# Side-chain replacements in a minibinder against a TonB C-terminal domain

An exposed β-strand poses a mixed chemical problem: its backbone needs hydrogen-bond partners, while the surrounding side chains need neighbours of suitable shape and polarity. On this target, a TonB C-terminal domain-containing protein from Lysobacter bugurensis, the strand lay among prolines, valines, aromatic rings and scattered charges.

Target sequence: MRHAPAFLLLIAALAPGLSVRAQESEYPQHMREVLEEHMRNAERHQGHPGKFAMYRRYVELDFGEGAFAREWTRRHGKRIAAPRPPLRAAGDGDPVSVNQPAPAYPPALARSGAGGTVVLVLSVDAEGAVTQVDVETSSGHAGLDAIAQATAYWWQFRPAYEHGNAVRSRVRVPVDFVPPR

Starting binder, 66 residues: MIEYEYEVEIKYDKKTGIYSAIYKYRIIDKDDVRKNRIKVYYYDADSLEKVIEKVLNQIKLDIKSE

Predicted complex (target, then binder):
């Protein structure tokens, strides 16, 4: 998906040749604060490929394709390559969990005795981000399935590797909800 | 390398007098992601001691199974 922020389009249409700096200085303060927050979060998470990619994407969705690269260059000069995960030994093609917090157990569902195992299938991209979460096997309770699914979109992995290259992959993860007895 | 994680959150509802606990148990196998497991437990009781006892009993079972 590709788009430019309305402010940038409006300024560019009115004054061809106006510098990008002048266009960006006309953002409402709230939008400038959003941009700054996303850029600082990306900076803070340079060692976390999934979160770095997530904040880069937020900038690109809100401010247009290329906005992240321009703002990164403005803040840091020439582009600095992000650290790459180390290559795994032969036979280690699968992703490795970096951060995989457990979902909450909704209290009303737990008190009603709702429980079971939801089996999620995650699509993990070459940067280690979870881009799709499918419910392969339902717990038997839509609410438990939903909370597990939503939580899994925030999980982070070192990506799968094939022949020394990071590749997309799928990961099956069971999540057990055990109600009180 | 396998990492075992134990997370417990306890809340008190003043209107009902009920303590509730969510216990989250994670098994993270750094060598085989297919062995990763996540288990989430919920307990409540009318006293703090009772809810802690329920959680502690389950933690002991999980540790014993490791």
């Amino acid at each position: 998906m590709r788009h430019a922020p309305a402010f940038l389009l409006l300024i560019a249409a009115l004054a061809p040749g106006l510098s990008v700096r002048a266009q960006e200085s006309e953002y409402p303060q709230h939008m400038r604060e959003v941009l700054e927050e996303h850029m600082r979060n990306a900076e803070r998470h340079q060692g976390h490929p999934g979160k770095f990619a997530m904040y880069r994407r937020y900038v690109e969705l809100d401010f247009g394709e290329g906005a992240f690269a321009r703002e990164w260059t403005r803040r840091h000069g020439k582009r600095i390559a992000a650290p790459r995960p180390p290559l795994r030994a032969a036979g280690d093609g699968d992703p490795v969990s970096v951060n995989q917090p457990a979902p909450a157990y909704p209290p009303a569902l737990a008190r009603s005795g709702a429980g079971g195992t939801v089996v999620l299938v995650l699509s993990v991209d070459a940067e280690g981000a979870v881009t799709q979460v499918d419910v392969e096997t339902s717990s038997g309770h839509a609410g438990l399935d939903a909370i597990a699914q939503a939580t899994a979109y925030w999980w982070q992995f070192r990506p799968a590797y094939e022949h020394g290259n990071a590749v997309r992959s799928r990961v099956r993860v069971p999540v057990d909800f055990v109600p009180p007895r | 390398m396998i990492e075992y994680e134990y997370e417990v959150e306890i809340k008190y509802d003043k209107k009902t007098g009920i303590y509730s606990a969510i216990y989250k148990y994670r098994i993270i196998d750094k060598d085989d992601v297919r062995k990763n497991r996540i288990k989430v437990y919920y307990y409540d009781a009318d006293s703090l001691e009772k809810v802690i006892e329920k959680v502690l009993n389950q933690i002991k079972l999980d540790i014993k199974s490791e």

All structures and binding effects described here were computed and, however plausible, were never measured.

In the starting model, the binder's third strand paired through I38 and V40 with the backbone of target D176 and V178. Its second strand met target Q100 and A102, and the intervening loop lay near target P95. A script made each candidate from the incumbent, the best design so far. Headings give binder positions.

## I to K at position 28, K to F at 30, I to K at 38, Y to M at 41

The candidate ranked far worse than the start. Binder I38 had rested against target Q100, A102, W155 and V175, whereas K38 met target Y153 in a different pose. Position 30 lost its contacts, and position 41 left target V178. Burying a charge at 38 was probably unfavorable, although no replacement was isolated.

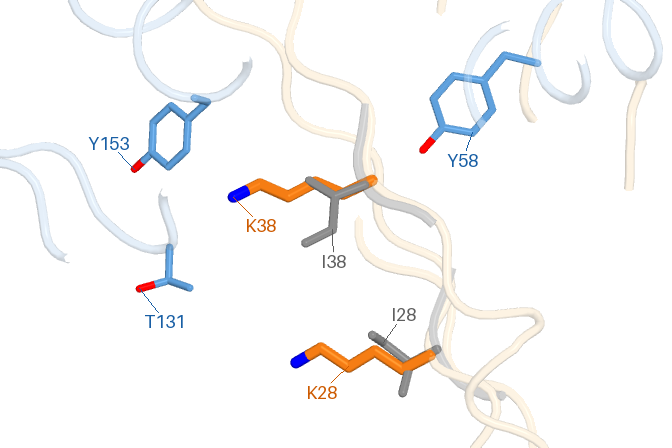
I to K at positions 38 and 28 near target Y58, T131 and Y153, with the old binder laid onto the new pose (old side chains gray, new orange, target blue). In every panel, a dashed line is a polar contact in that particular model; only those that persist from model to model count as bonds in the text.

## K to R at position 24, I to F at 38

Computed binding went down sharply. Binder R24 added a hydrogen bond to the backbone of target P103, and F38 additionally reached target V173, while binder K30 left target V96. These mostly richer contacts did not explain the decline.

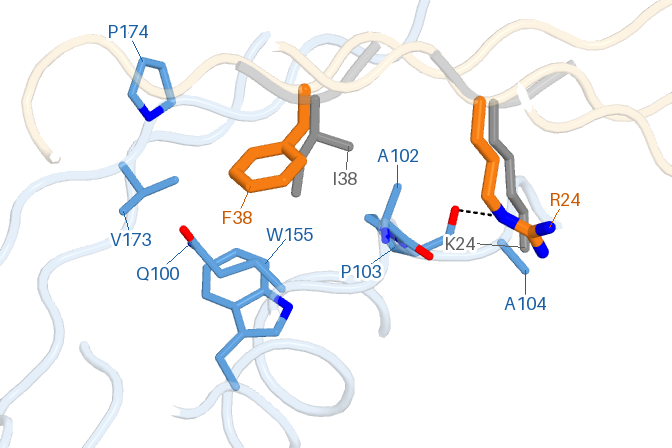
I to F at position 38 and K to R at 24, with target A102, P103, W155 and V173.

## I to V at position 28, K to I at 30, V to F at 33, K to F at 39

This set was far inferior by the score. The pose shifted, binder position 30 released target V96 and S97, and binder N36 lost its hydrogen bond to target Q100. The more hydrophobic loop may have seated poorly, despite gains elsewhere that included a salt bridge from binder D44 to target R111.

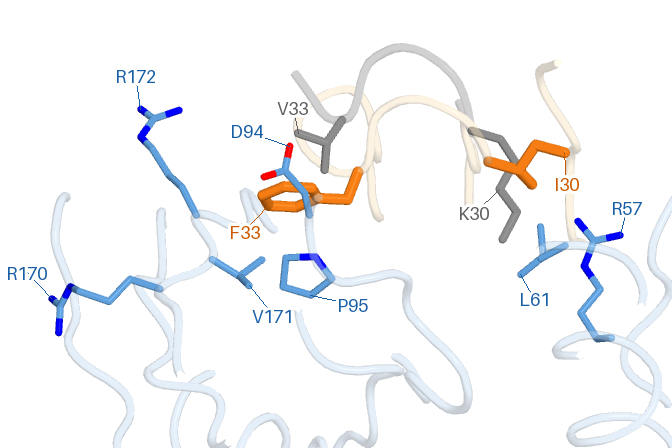
V to F at position 33 and K to I at 30, overlaid on the new pose, with target D94, P95 and V171.

## K to H at position 24, K to F at 30

Much weaker binding was predicted. Binder H24 hydrogen-bonded to the target backbone at P103 instead of A102. F30 still touched target V96 but lost the bond to S97, which a phenyl ring cannot supply. As the binder shifted, I38 also drew away from target A102.

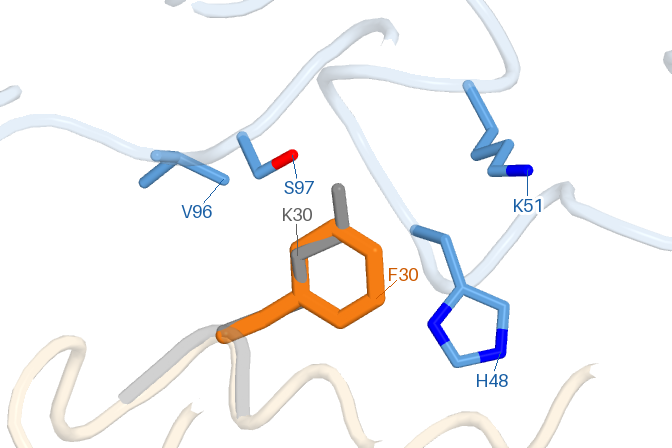
K to F at position 30, overlaid on the new pose, with target V96 and S97.

## R to K at position 34, N to V at 36

The pair ranked far below the incumbent. Binder K34 gained a salt bridge to target D94, but valine lacked the amide with which N36 had engaged target Q100. Binder K30 also lost target V96 and S97, suggesting that the new bridge did not compensate for a displaced loop.

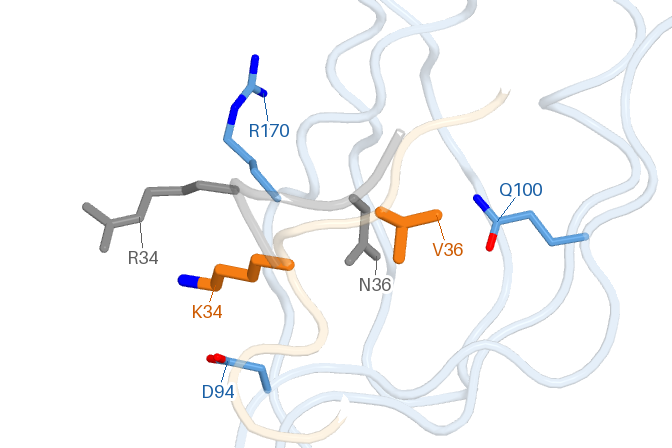
N to V at position 36 and R to K at 34, overlaid on the new pose, with target D94 and Q100.

## K to W at position 24, Y to I at 41

Computed binding fell steeply. Binder W24 stayed against target A102 while its hydrogen bond moved to the P103 backbone. I41 retained target V178, which binder K39 now also touched. Nothing in these contacts accounted for so large a drop.

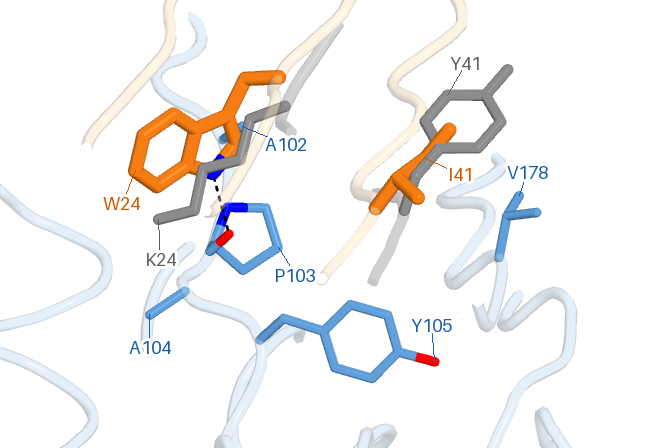
K to W at position 24 and Y to I at 41, with target A102, P103 and V178.

## Y to K at position 6, Y to F at 42

This candidate ranked better and became the incumbent. Binder F42 kept the tyrosine's contacts with target Y105, P107, A110, R111 and P180. Without the hydroxyl, it lost a hydrogen bond to R111, but its backbone now paired with target V178.

In the shifted pose, binder D44 formed a salt bridge with target R111, and V40 left target F177. Removing the hydroxyl may have freed the arginine for a charged partner. Position 6 made no persistent contact before or after, but could have contributed indirectly.

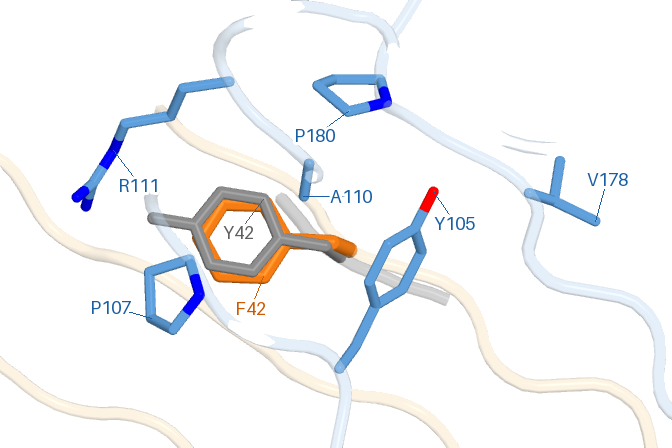
Y to F at position 42, with target Y105, P107, R111 and V178.

## R to H at position 26, I to E at 28, I to L at 38, F to T at 42

The result was far inferior to the new incumbent by the score, and the binder could not be placed reliably. Threonine removed the ring that had covered target Y105 and P107, a plausible cost, but the other replacements all altered residues touching target Q100.

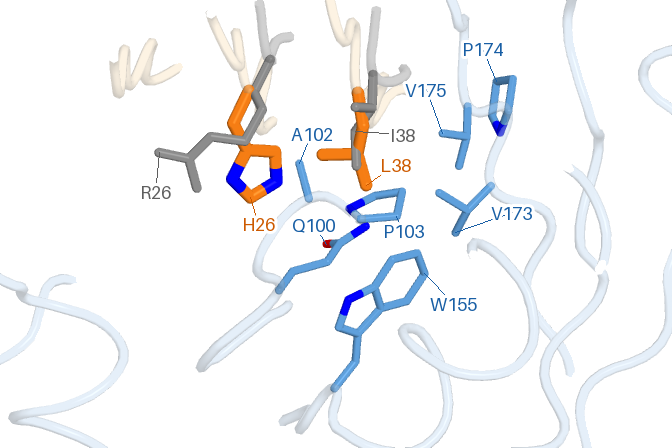
I to L at position 38 and R to H at 26, with target Q100, A102 and W155.

## I to V at position 28, K to R at 39, Y to V at 41, Q to M at 58

The candidate was predicted to bind far more weakly. Binder I28, K39 and Y41 had touched target Q100, D176 and V178, respectively. The smaller valines may have covered less surface, but no dependable pose was available to check this.

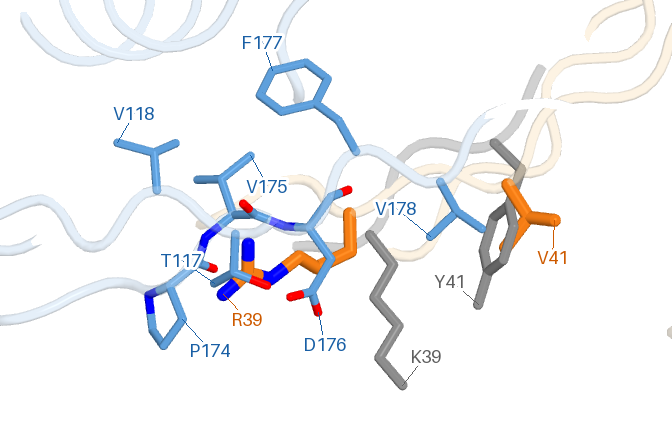
K to R at position 39 and Y to V at 41, laid onto the earlier pose, with target D176 and V178.

## K to E at position 24, F to Y at 42

Computed binding went down. Binder Y42 regained the hydrogen bond to target R111 but no longer packed against it. E24, unable to donate a hydrogen bond as a carboxylate, lost the one to the backbone of target A102, and binder R26 also left A102. Either replacement could have been responsible.

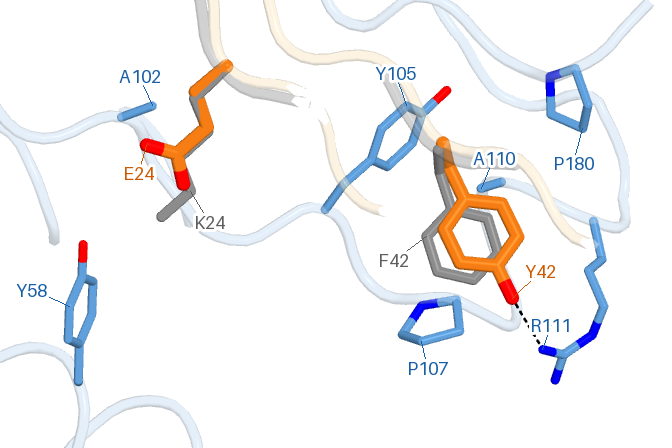
F to Y at position 42 and K to E at 24, overlaid on the new pose, with target A102, Y105 and R111.

## R to K at position 26, K to Y at 39

This pair ranked far worse, and its placement was uncertain. Binder R26 had bonded to the backbone of target Q100, and K39 had lain against target D176. A bulky ring may have suited that acidic neighbour poorly.

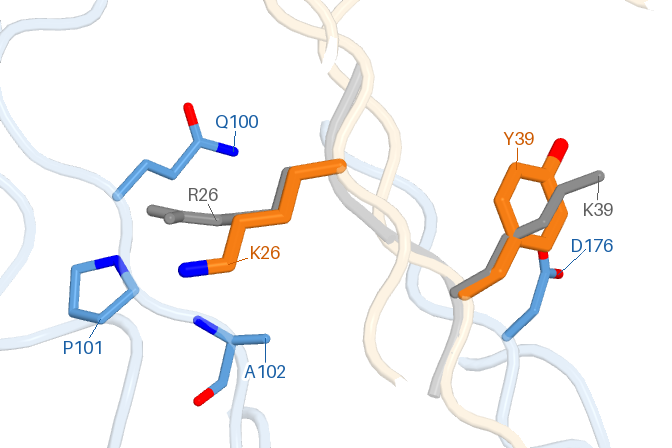
K to Y at position 39 and R to K at 26, laid onto the earlier pose, with target Q100 and D176.

## K to I at position 24, F to L at 42

Predicted binding weakened greatly, leaving no trustworthy pose. Isoleucine could not reproduce the lysine's hydrogen bond to target A102, and leucine perhaps covered the surface around target Y105 less well than a flat ring.

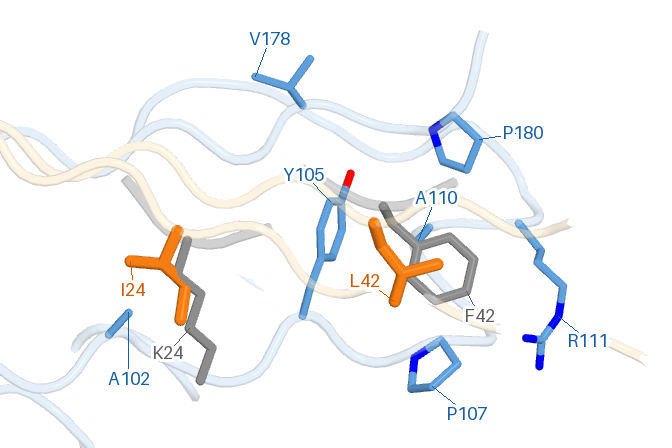
F to L at position 42 and K to I at 24, with target A102, Y105 and P107.

## K to E at position 11, R to M at 37, I to M at 38, K to R at 39

By the score, the candidate was much inferior. Despite a shifted pose, binder M38 and R39 kept their predecessors' partners, and E11 stayed off the interface. M37 still touched target P174 but lost the salt bridge to D176, a possible cause of the decline.

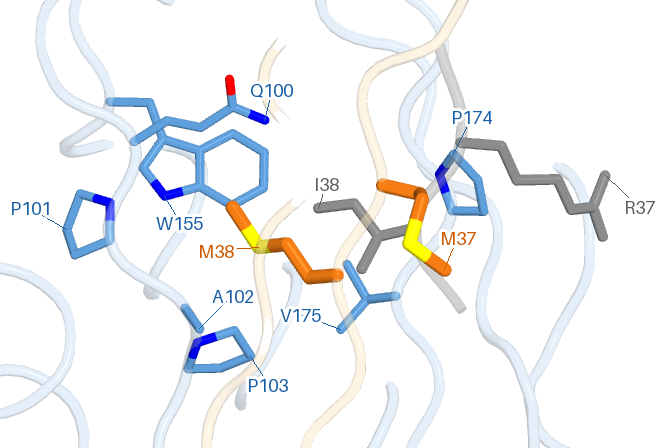
I to M at position 38 and R to M at 37, with target W155, P174 and V175.

## R to K at position 26, V to I at 40

The ranking was essentially unchanged, so the incumbent stayed. Binder K26 kept the bond to the backbone of target Q100 but lost P101 and A102, while the larger I40 gained target A102 and F177. The replacements may have been individually neutral or offset each other.

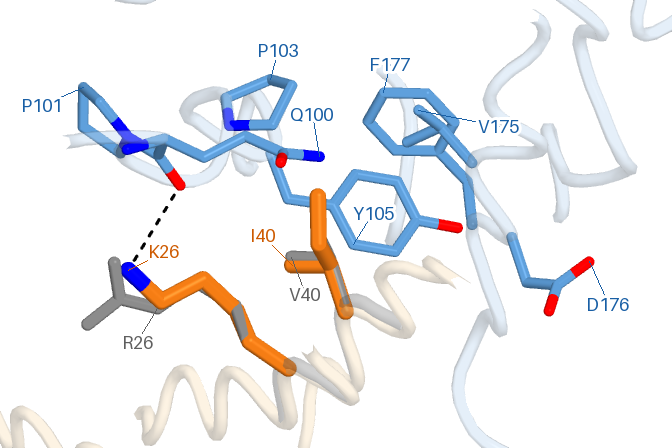
V to I at position 40 and R to K at 26, with target Q100, P103 and F177.

## N to R at position 36, V to I at 40, Y to K at 41, D to E at 44

Computed binding dropped heavily, and no reliable complex emerged. Because I40 had just been tolerated, suspicion fell more on replacing binder N36, Y41 and D44, the respective partners of target Q100, V178 and R111.

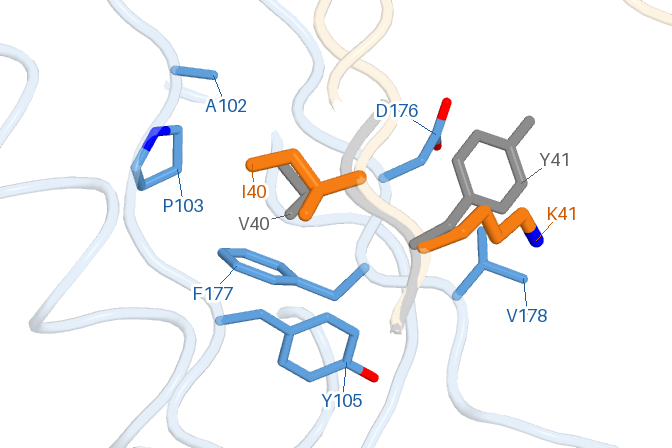
V to I at position 40 and Y to K at 41, laid onto the earlier pose, with target Y105 and V178.

## I to P at position 28, R to M at 37, Y to E at 41, D to L at 44

This combination ranked far worse, with its pose unresolved. It removed the binder charges that had paired with target D176 and R111 and put a proline into a strand, any of which could have hurt.

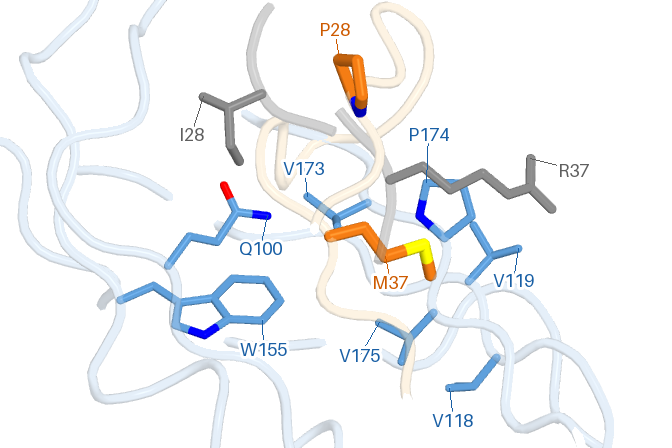
R to M at position 37 and I to P at 28, laid onto the earlier pose, with target Q100 and P174.

## E to N at position 5, K to E at 11, Y to W at 19, K to T at 39

The candidate was predicted to bind more tightly, and all four replacements were kept. Where binder K39 had only rested against target D176, T39 also hydrogen-bonded to it. Threonine favors strands and holds its hydroxyl near the backbone, which may have suited this position. The other three residues had no persistent target contacts, though indirect effects remained possible. The gain came despite binder K24 losing its hydrogen bond to target A102.

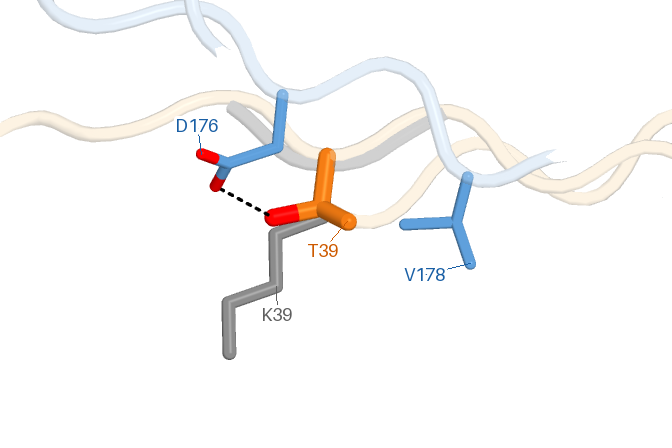
K to T at position 39, overlaid on the new pose, with target D176 and V178.

## T to K at position 39, V to I at 40, F to Y at 42, E to G at 49

This set ranked worse than the incumbent. Binder K39 lost the hydrogen bond to target D176. Y42 bonded to target R111 while the salt bridge from binder D44 disappeared, and G49, away from the interface, may have loosened the binder's helix. Added packing of I40 on target A102 and F177 apparently did not compensate.

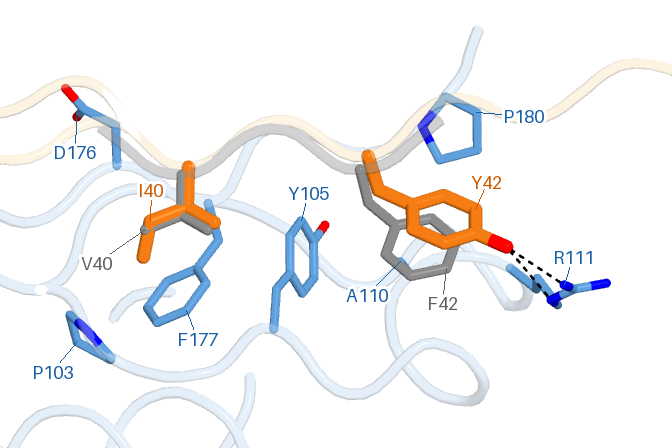
F to Y at position 42 and V to I at 40, with target Y105, R111 and F177.

## The resulting design and its interface

The best design combined Y to K at position 6 and Y to F at 42 with E to N at 5, K to E at 11, Y to W at 19 and K to T at 39. It ranked far better than the start, and its interface was predicted with confidence.

Final sequence: MIEYNKEVEIEYDKKTGIWSAIYKYRIIDKDDVRKNRITVYFYDADSLEKVIEKVLNQIKLDIKSE

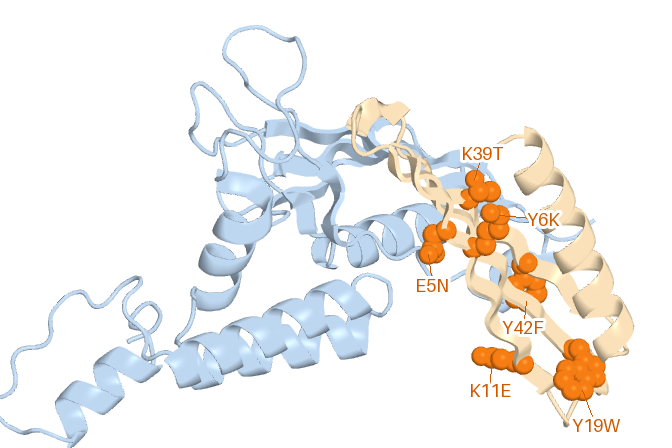
The final complex, with the target pale blue, the binder pale orange and side chains differing from the start as orange spheres.

The predictions favored a binder strand paired with the backbone of target P174, D176 and V178. Its nonpolar contacts came from I38 against target W155, valine or possibly isoleucine at 40 against target P103 and Y105, Y41 against target V178, and F42 beside target P107. Its polar contacts came from R37 and T39 at target D176 and from D44 at target R111. Outside that strand, binder R26 and N36 hydrogen-bonded to target Q100, and S20 to target R111.

The predictions disfavored candidates that replaced binder K24, I28, K30, N36, R37, I38 or Y41, put arginine or an aromatic ring at 39, or exchanged F42 for tyrosine, leucine or threonine. Since replacements always came in groups, each preference remained an inference, and extra contacts alone did not ensure a better rank.